# Nanobody mutations against damage-inducible protein DinB

Target, bacterial DinB: MREIIIRNMKDRFNVLNELAKSLTQEQFCSKLDVPKSKSVEEHLWCIIGARESYFRALLAGQWQGFHCSLADDSDQSNYERALQETQARFDRVLCDVHWSESTEKLLASLYEHEVMHEGQMIRLVYGLGLEMPQSSQWA

Starting nanobody, numbered sequentially along the chain: QVQLQESGGGLVQAGGSLRLSCAASGSSGSFYFQTWYRQAPGKQREWVATMNIFGREKYASSVEGRFTLSRDNAKNTVYLQMNSLKPEDTAVYYCNLGYRRRQYWGQGTQVTVSS

The predicted pose of the binder on its target:
Amino acid sequence: MREIIIRNMKDRFNVLNELAKSLTQEQFCSKLDVPKSKSVEEHLWCIIGARESYFRALLAGQWQGFHCSLADDSDQSNYERALQETQARFDRVLCDVHWSESTEKLLASLYEHEVMHEGQMIRLVYGLGLEMPQSSQWA
Amino acid sequence: QVQLQESGGGLVQAGGSLRLSCAASGSSGSFYFQTWYRQAPGKQREWVATMNIFGREKYASSVEGRFTLSRDNAKNTVYLQMNSLKPEDTAVYYCNLGYRRRQYWGQGTQVTVSS
């Protein structure tokens, strides 16, 4: 189970890296005209913050709250860098985790959180008249 | 500018209940998530409960089954219902809300549980 989740997480990293690079600044910040719509930027803020927070939780063995390191004035290149940096950090964190039922649940929660955001971003991207990256087209 | 105001703290007997409120001003929408922390005198702040952007709830083991998160988006207010209170729940409670790529903190509200 754990090995499968880790492999699937890496696929999610690749999709989001490609998506973030493929958009113009305007598209990156665009929302749909529906209630509670969020832009790719707003989704990625939550995703990056969750990665950072779950990495801390995995190392500590328990959830310790949410924090996102991206400042309010971060631009698209800051988001692209943070996606790559958190992807690289994931591999290092996995080496240091003390695996238990609690930390496996935390890993599963991280994966669930990313997949749910990606699902909402797929609707957003298609609603903007755009295509998802080729790496996600079979999802 | 979003500003948060906690309320609902106070002195209560062990076994009692309190409902903390965290009202936001300067926003016009639903919050992405809510988190509650608490800090007892001389101790580090600790996480209590989170409701994430998808409505999934997580609780610290010390409060699970006794504390419940809720929200009223029309009033821009989030709540922490605290039941079966114990003296060890005594602390200043802080709300933290996510909104439009920022997190906002309240000033805190004191909860004191006497035995």
């Amino acid at each position: 189970m754990r090995e499968i989740i880790i492999r699937n997480m890496k696929d999610r990293f690749n999709v989001l890296n490609e998506l973030a690079k493929s958009l113009t600044q305007e598209q990156f910040c665009s929302k749909l005209d529906v209630p509670k719509s969020k832009s790719v930027e707003e989704h990625l803020w939550c995703i990056i913050g969750a990665r950072e927070s779950y990495f801390r939780a995995l190392l500590a063995g328990q959830w310790q709250g949410f924090h996102c390191s991206l400042a309010d004035d971060s631009d698209q290149s800051n988001y692209e860098r943070a996606l790559q940096e958190t992807q690289a950090r994931f591999d290092r964190v996995l080496c240091d985790v003390h695996w238990s039922e609690s930390t496996e649940k935390l890993l599963a929660s991280l994966y669930e959180h990313e997949v749910m955001h990606e699902g909402q971003m797929i609707r957003l991207v298609y609603g903007l008249g755009l295509e998802m990256p080729q790496s996600s087209q079979w999802a | 500018q979003v500003q948060l105001q906690e309320s609902g703290g106070g002195l209560v007997q062990a076994g009692g209940s309190l409902r903390l409120s965290c009202a936001a001003s300067g926003s016009s929408g639903s919050f992405y998530f809510q988190t509650w922390y608490r800090q007892a005198p001389g101790k580090q702040r600790e996480w209590v409960a989170t409701m994430n952007i998808f409505g999934r709830e997580k609780y610290a083991s010390s409060v699970e089954g006794r504390f419940t998160l809720s929200r009223d988006n029309a009033k821009n207010t989030v709540y922490l219902q605290m039941n079966s209170l114990k003296p060890e729940d005594t602390a200043v409670y802080y709300c933290n809300l996510g909104y439009r790529r920022r997190q906002y903190w309240g000033q805190g509200t004191q909860v004191t549980v006497s035995s």

All structures and binding outcomes here are computed predictions, and none has been measured experimentally.

## K58F

The candidate carrying K58F in CDR2 improves the modelled interface and becomes the baseline. The lysine's hydrogen bond to target S109 gives way to a ring packed against target W63. Binder T50 now packs there too, while a few contacts elsewhere shift. An aromatic neighbour probably suits this tryptophan better than a flexible, charged chain does.

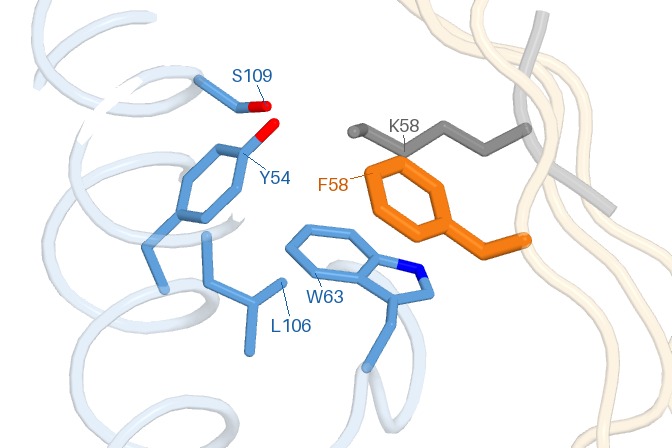
K58F near target Y54, W63, L106 and S109, with the old side chain gray, the new one orange and target residues blue. Each close-up shows one of several predicted models, with close polar atoms joined by dashes; only those that persist from model to model count as bonds in the text.

## F33W

With F33W in CDR1, the modelled interface deteriorates sharply, so the baseline stays. The phenylalanine rests on target F66, whereas the larger indole also reaches C46, A50, Y54, W63 and H113. These contacts look attractive and do not explain the loss.

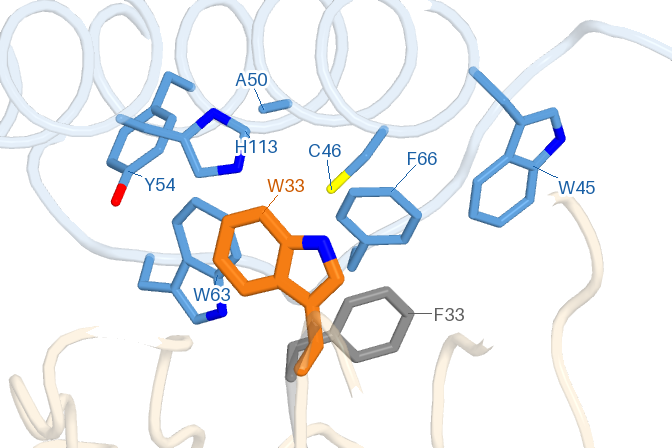
F33W among target C46, A50, Y54, W63, F66 and H113.

## R100E

R100E in CDR3 leaves the modelled interface essentially unchanged and is not kept. The arginine forms a salt bridge with target E42 but lies near the positive K31. Glutamate reverses this, pairing with K31 while facing a like charge at E42. The two arrangements appear to balance out.

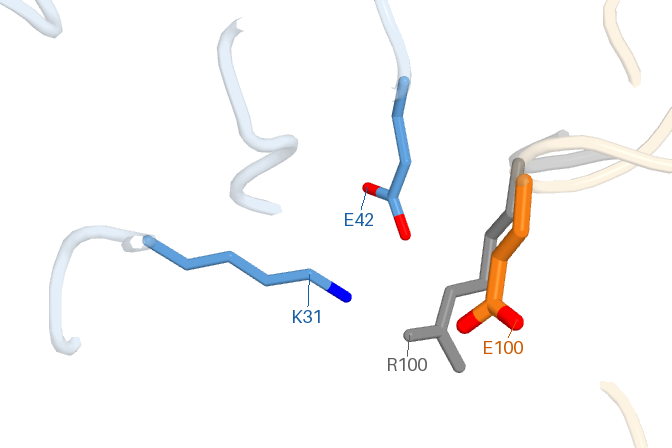
R100E beside target K31 and E42.

## Y32R/F54I/R102Q/Q103F

Combining Y32R/F54I/R102Q/Q103F across the three CDRs makes the modelled interface deteriorate severely, and the candidate is dropped. Binder Y32 packs against target K38, W45 and C46 and hydrogen-bonds to the E42 backbone, but arginine finds no stable partner. Binder I54 loses target M116, Q102 gives up the salt bridge to target D72, and F103 cannot hydrogen-bond to the backbone of target F66 and C68. No single loss can be assigned the blame.

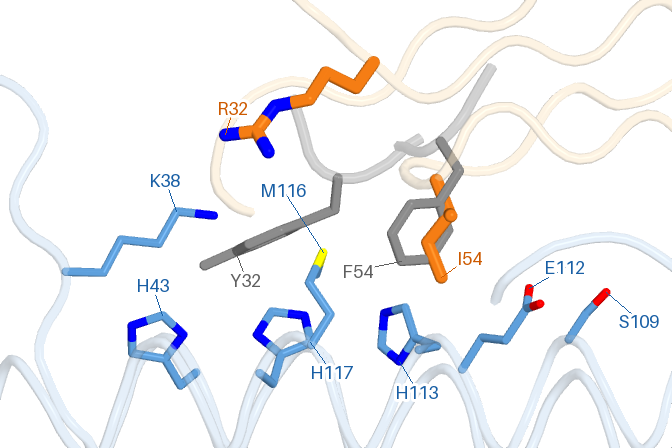
F54I and Y32R with target K38, H43, E112, H113, M116 and H117.

## F33M/R100K

The modelled interface deteriorates under F33M/R100K, and neither mutation is retained. Binder M33 touches target W63 as well as F66, but offers no ring to these aromatics. Binder K100 loses the salt bridge to target E42 while remaining near K31, and binder Y32 loses its hydrogen bond to the E42 backbone. Either mutation could be responsible.

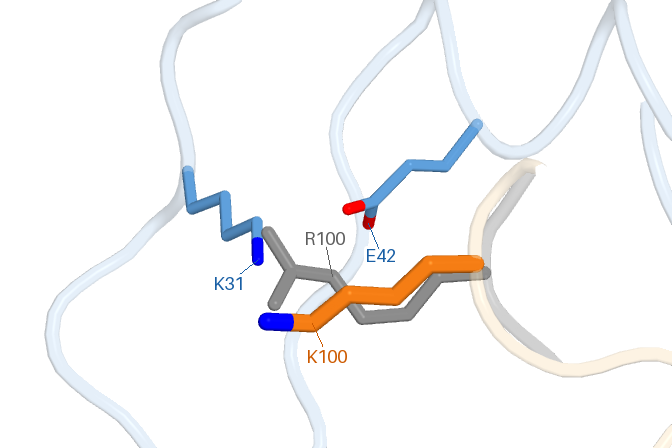
R100K beside target K31 and E42.

## S30E

S30E in CDR1 makes no appreciable difference to the modelled interface, so serine stays. It only grazes target K38, whereas glutamate forms a salt bridge with it. Pairing with a flexible loop lysine may gain little over leaving both charges in water.

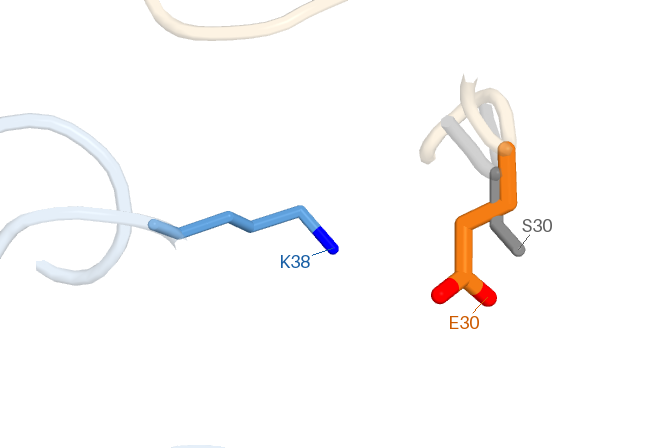
S30E next to target K38.

## F33R/R56Q

For F33R/R56Q, the modelled interface deteriorates drastically and the baseline holds. The candidate cannot be placed reliably on the target, so its contacts are unknown. It puts a charge where binder F33 meets target F66, and removes the CDR2 arginine that bonds to target S109 and E112. Both changes are plausible liabilities.

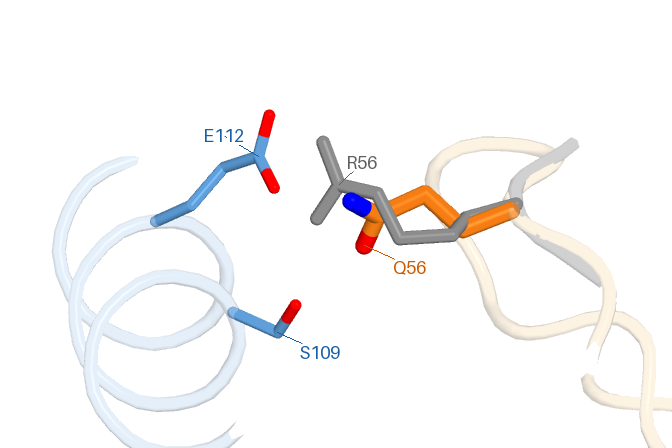
R56Q near target S109 and E112, with the candidate overlaid on the baseline's pose.

## F33W/G98A

F33W/G98A improves the modelled interface, and both mutations enter the baseline. Binder W33 reaches the same broad patch as before, including target Y54, W63, F66 and H113. In CDR3, glycine has no lasting contact, but alanine's methyl group packs against target W45 and F66.

Since F33W alone fares much worse on the same baseline, G98A makes the difference in this pair. It may fill a gap or steady CDR3 so that the indole is accommodated. Its effect without W33 is untested.

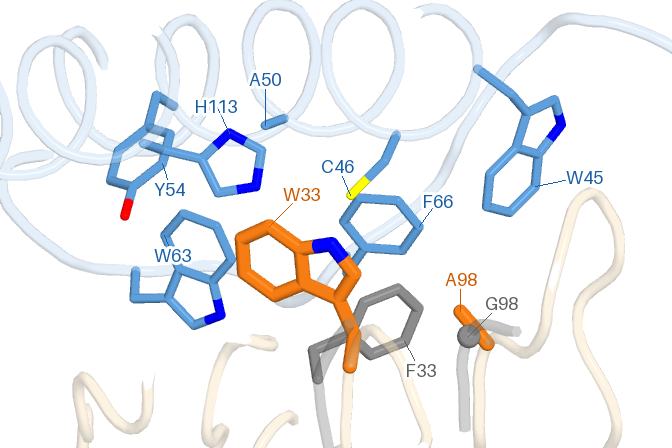
F33W/G98A against target W45, Y54, W63, F66 and H113.

## Q103K

Q103K in CDR3 causes the modelled interface to deteriorate and is discarded. Lysine keeps hydrogen bonds to target H67 and the F66 backbone, but loses glutamine's packing on W45 and F66 and its bond to the C68 backbone. Unlike an amide, lysine's tip cannot accept a hydrogen bond, which may matter along this loop.

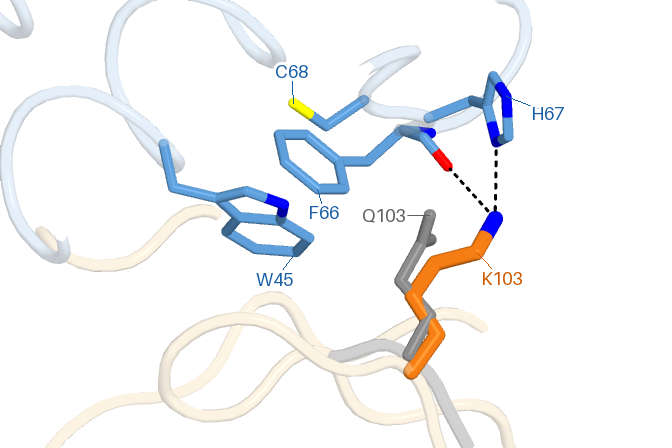
Q103K alongside target W45, F66, H67 and C68.

## T50D

After T50D in CDR2, the modelled interface deteriorates markedly, so threonine remains. Both residues pack against target W63 and hydrogen-bond to it, and the distant bond from binder R100 to the target S37 backbone is lost. The contacts hardly explain so large a drop. One likely cost is burying a carboxylate beside aromatic rings without a countercharge.

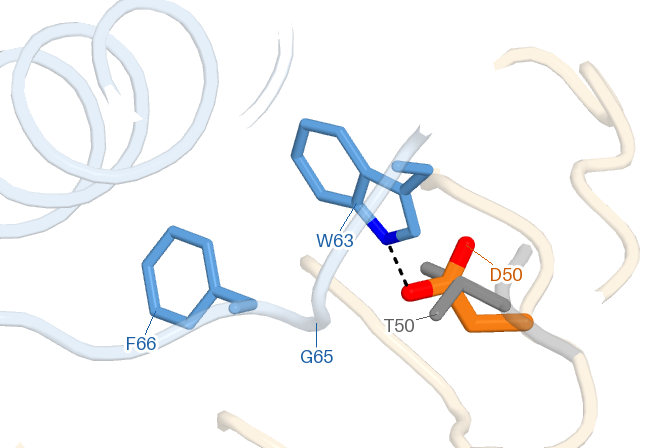
T50D near target W63, G65 and F66.

## F54Q

The modelled interface holds level with F54Q in CDR2, and the baseline is unchanged. The phenylalanine lies against target H113, M116 and H117, while glutamine rests on E112 and M116. This helix surface apparently does not require an aromatic partner.

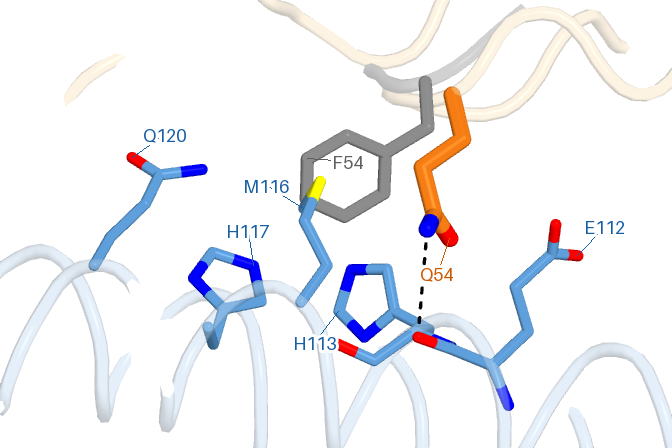
F54Q facing target E112, H113, M116 and H117.

## I53E

With I53E in CDR2, the modelled interface improves, giving a new baseline. Isoleucine only brushes target K38, H113 and H117. Glutamate forms a salt bridge with the lysine and hydrogen bonds with the histidines, although binder W33 loses touch with target C46. A carboxylate seems better matched to this polar, basic cluster than a hydrocarbon.

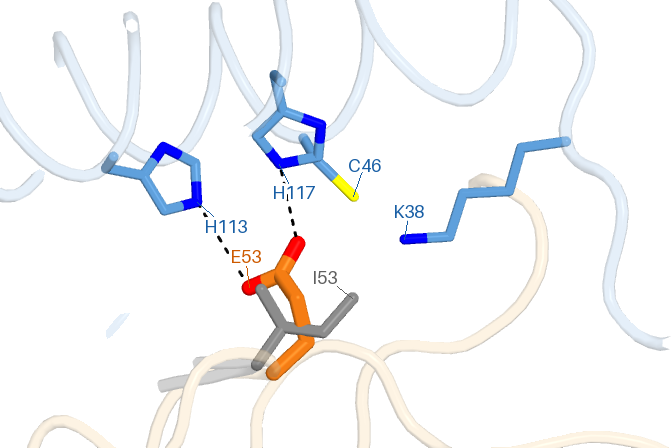
I53E among target K38, H113 and H117.

## R101K

R101K in CDR3 leaves the modelled interface much as it is and is not adopted. Lysine preserves the salt bridge to target E41, the packing against E41, E42 and W45, and the backbone-mediated bonds to W45 and D72. It trades packing on D72 for a salt bridge. Either long cation seems to serve this acidic site.

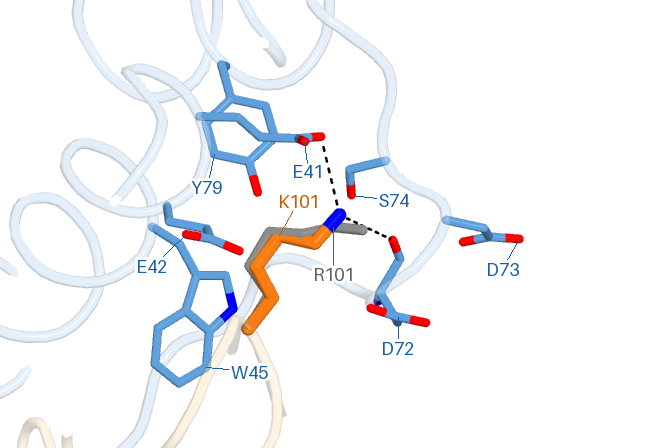
R101K near target E41, E42, W45 and D72.

## F58W

Enlarging the CDR2 ring through F58W has little effect on the modelled interface, and phenylalanine stays. Tryptophan keeps target W63 and L106 but exchanges Y54 for S109. The extra bulk seems to move contact around rather than add to it.

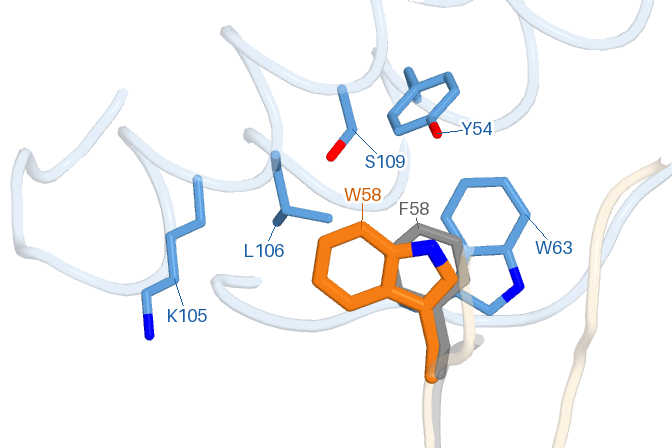
F58W against target Y54, W63, L106 and S109.

## F58Y

The modelled interface is also about the same with F58Y, which is not carried forward. Tyrosine retains the packing on target Y54, W63 and L106 and adds hydrogen bonds to Y54 and S109. These may merely repay the cost of taking the hydroxyl out of water.

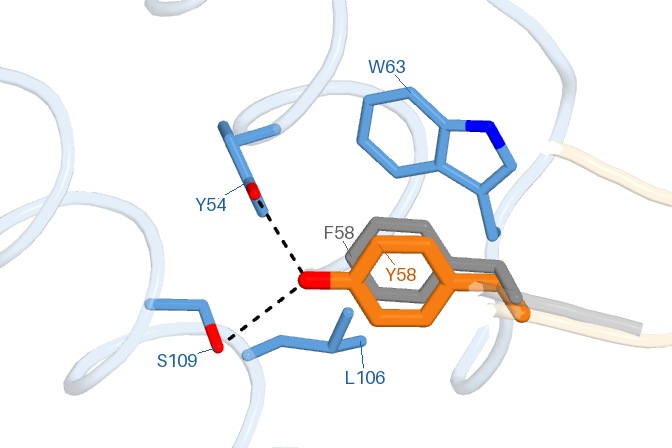
F58Y against target Y54, W63, L106 and S109.

## S28D/R56K/R101K/Q103E

Together, S28D/R56K/R101K/Q103E improve the modelled interface and are all kept. Binder position 28, previously without a partner, now just reaches target K36. Binder K56 keeps the salt bridge to target E112 and adds a hydrogen bond to S109, while K101 preserves most of the arginine's contacts. Binder E103 leaves target F66 but packs on W45 and H67, still bonding to H67 and the C68 backbone.

Elsewhere, binder Y32 gains contact with target H117 and the E42 backbone, while binder E53 loses its histidine bonds. R101K is neutral alone, and the gain cannot be traced to any one mutation.

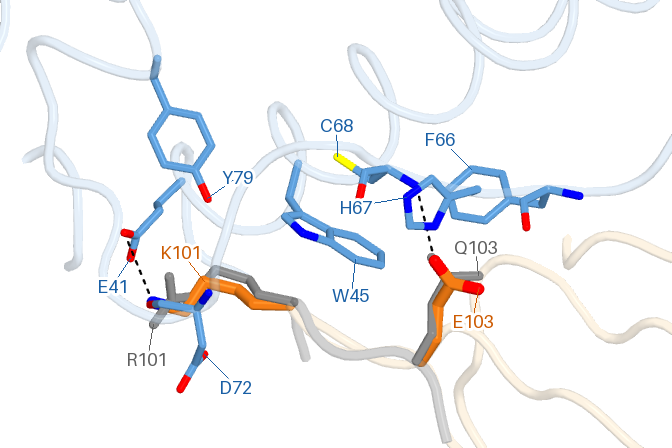
R101K and Q103E with target E41, W45, F66, H67, C68 and D72.

## The resulting design

The best design carries S28D/F33W/I53E/R56K/K58F/G98A/R101K/Q103E. Its modelled interface is confidently predicted and greatly improved over the start.

Final sequence: QVQLQESGGGLVQAGGSLRLSCAASGSDGSFYWQTWYRQAPGKQREWVATMNEFGKEFYASSVEGRFTLSRDNAKNTVYLQMNSLKPEDTAVYYCNLAYRKREYWGQGTQVTVSS

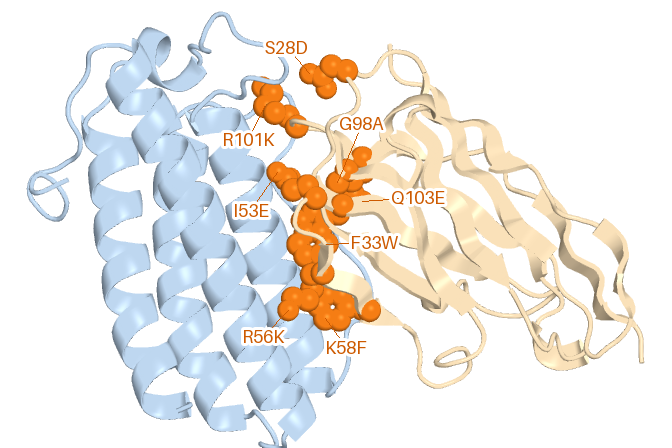
The final complex, with the target pale blue, the binder pale orange and side chains that differ from the start shown as orange spheres.

## What the predictions favor against DinB

The predictions favor close packing on the target's aromatic patch of W45, Y54, W63 and F66. The binder supplies this with W33 paired with A98, framework W47, a neutral T50 and an aromatic ring at 58, where phenylalanine is enough. Binder Y32 adds packing around target K38, E42 and C46, though its role is not tested separately.

Around that patch, the favored binder side chains are arginine or lysine at 56 for target E112 and at 101 for target E41, and glutamate at 53 near target K38. Glutamine or glutamate at binder 103 suits the target's H67–C68 stretch. Binder positions 30, 54 and 100 tolerate the single substitutions tried.

The predictions argue against aspartate at binder 50, lysine at 103, and tryptophan at 33 while 98 remains glycine. Arginine at 32 or 33 and methionine at 33 are also suspect, although they appear only in combinations. An extra salt bridge or hydrogen bond does not by itself ensure stronger predicted binding.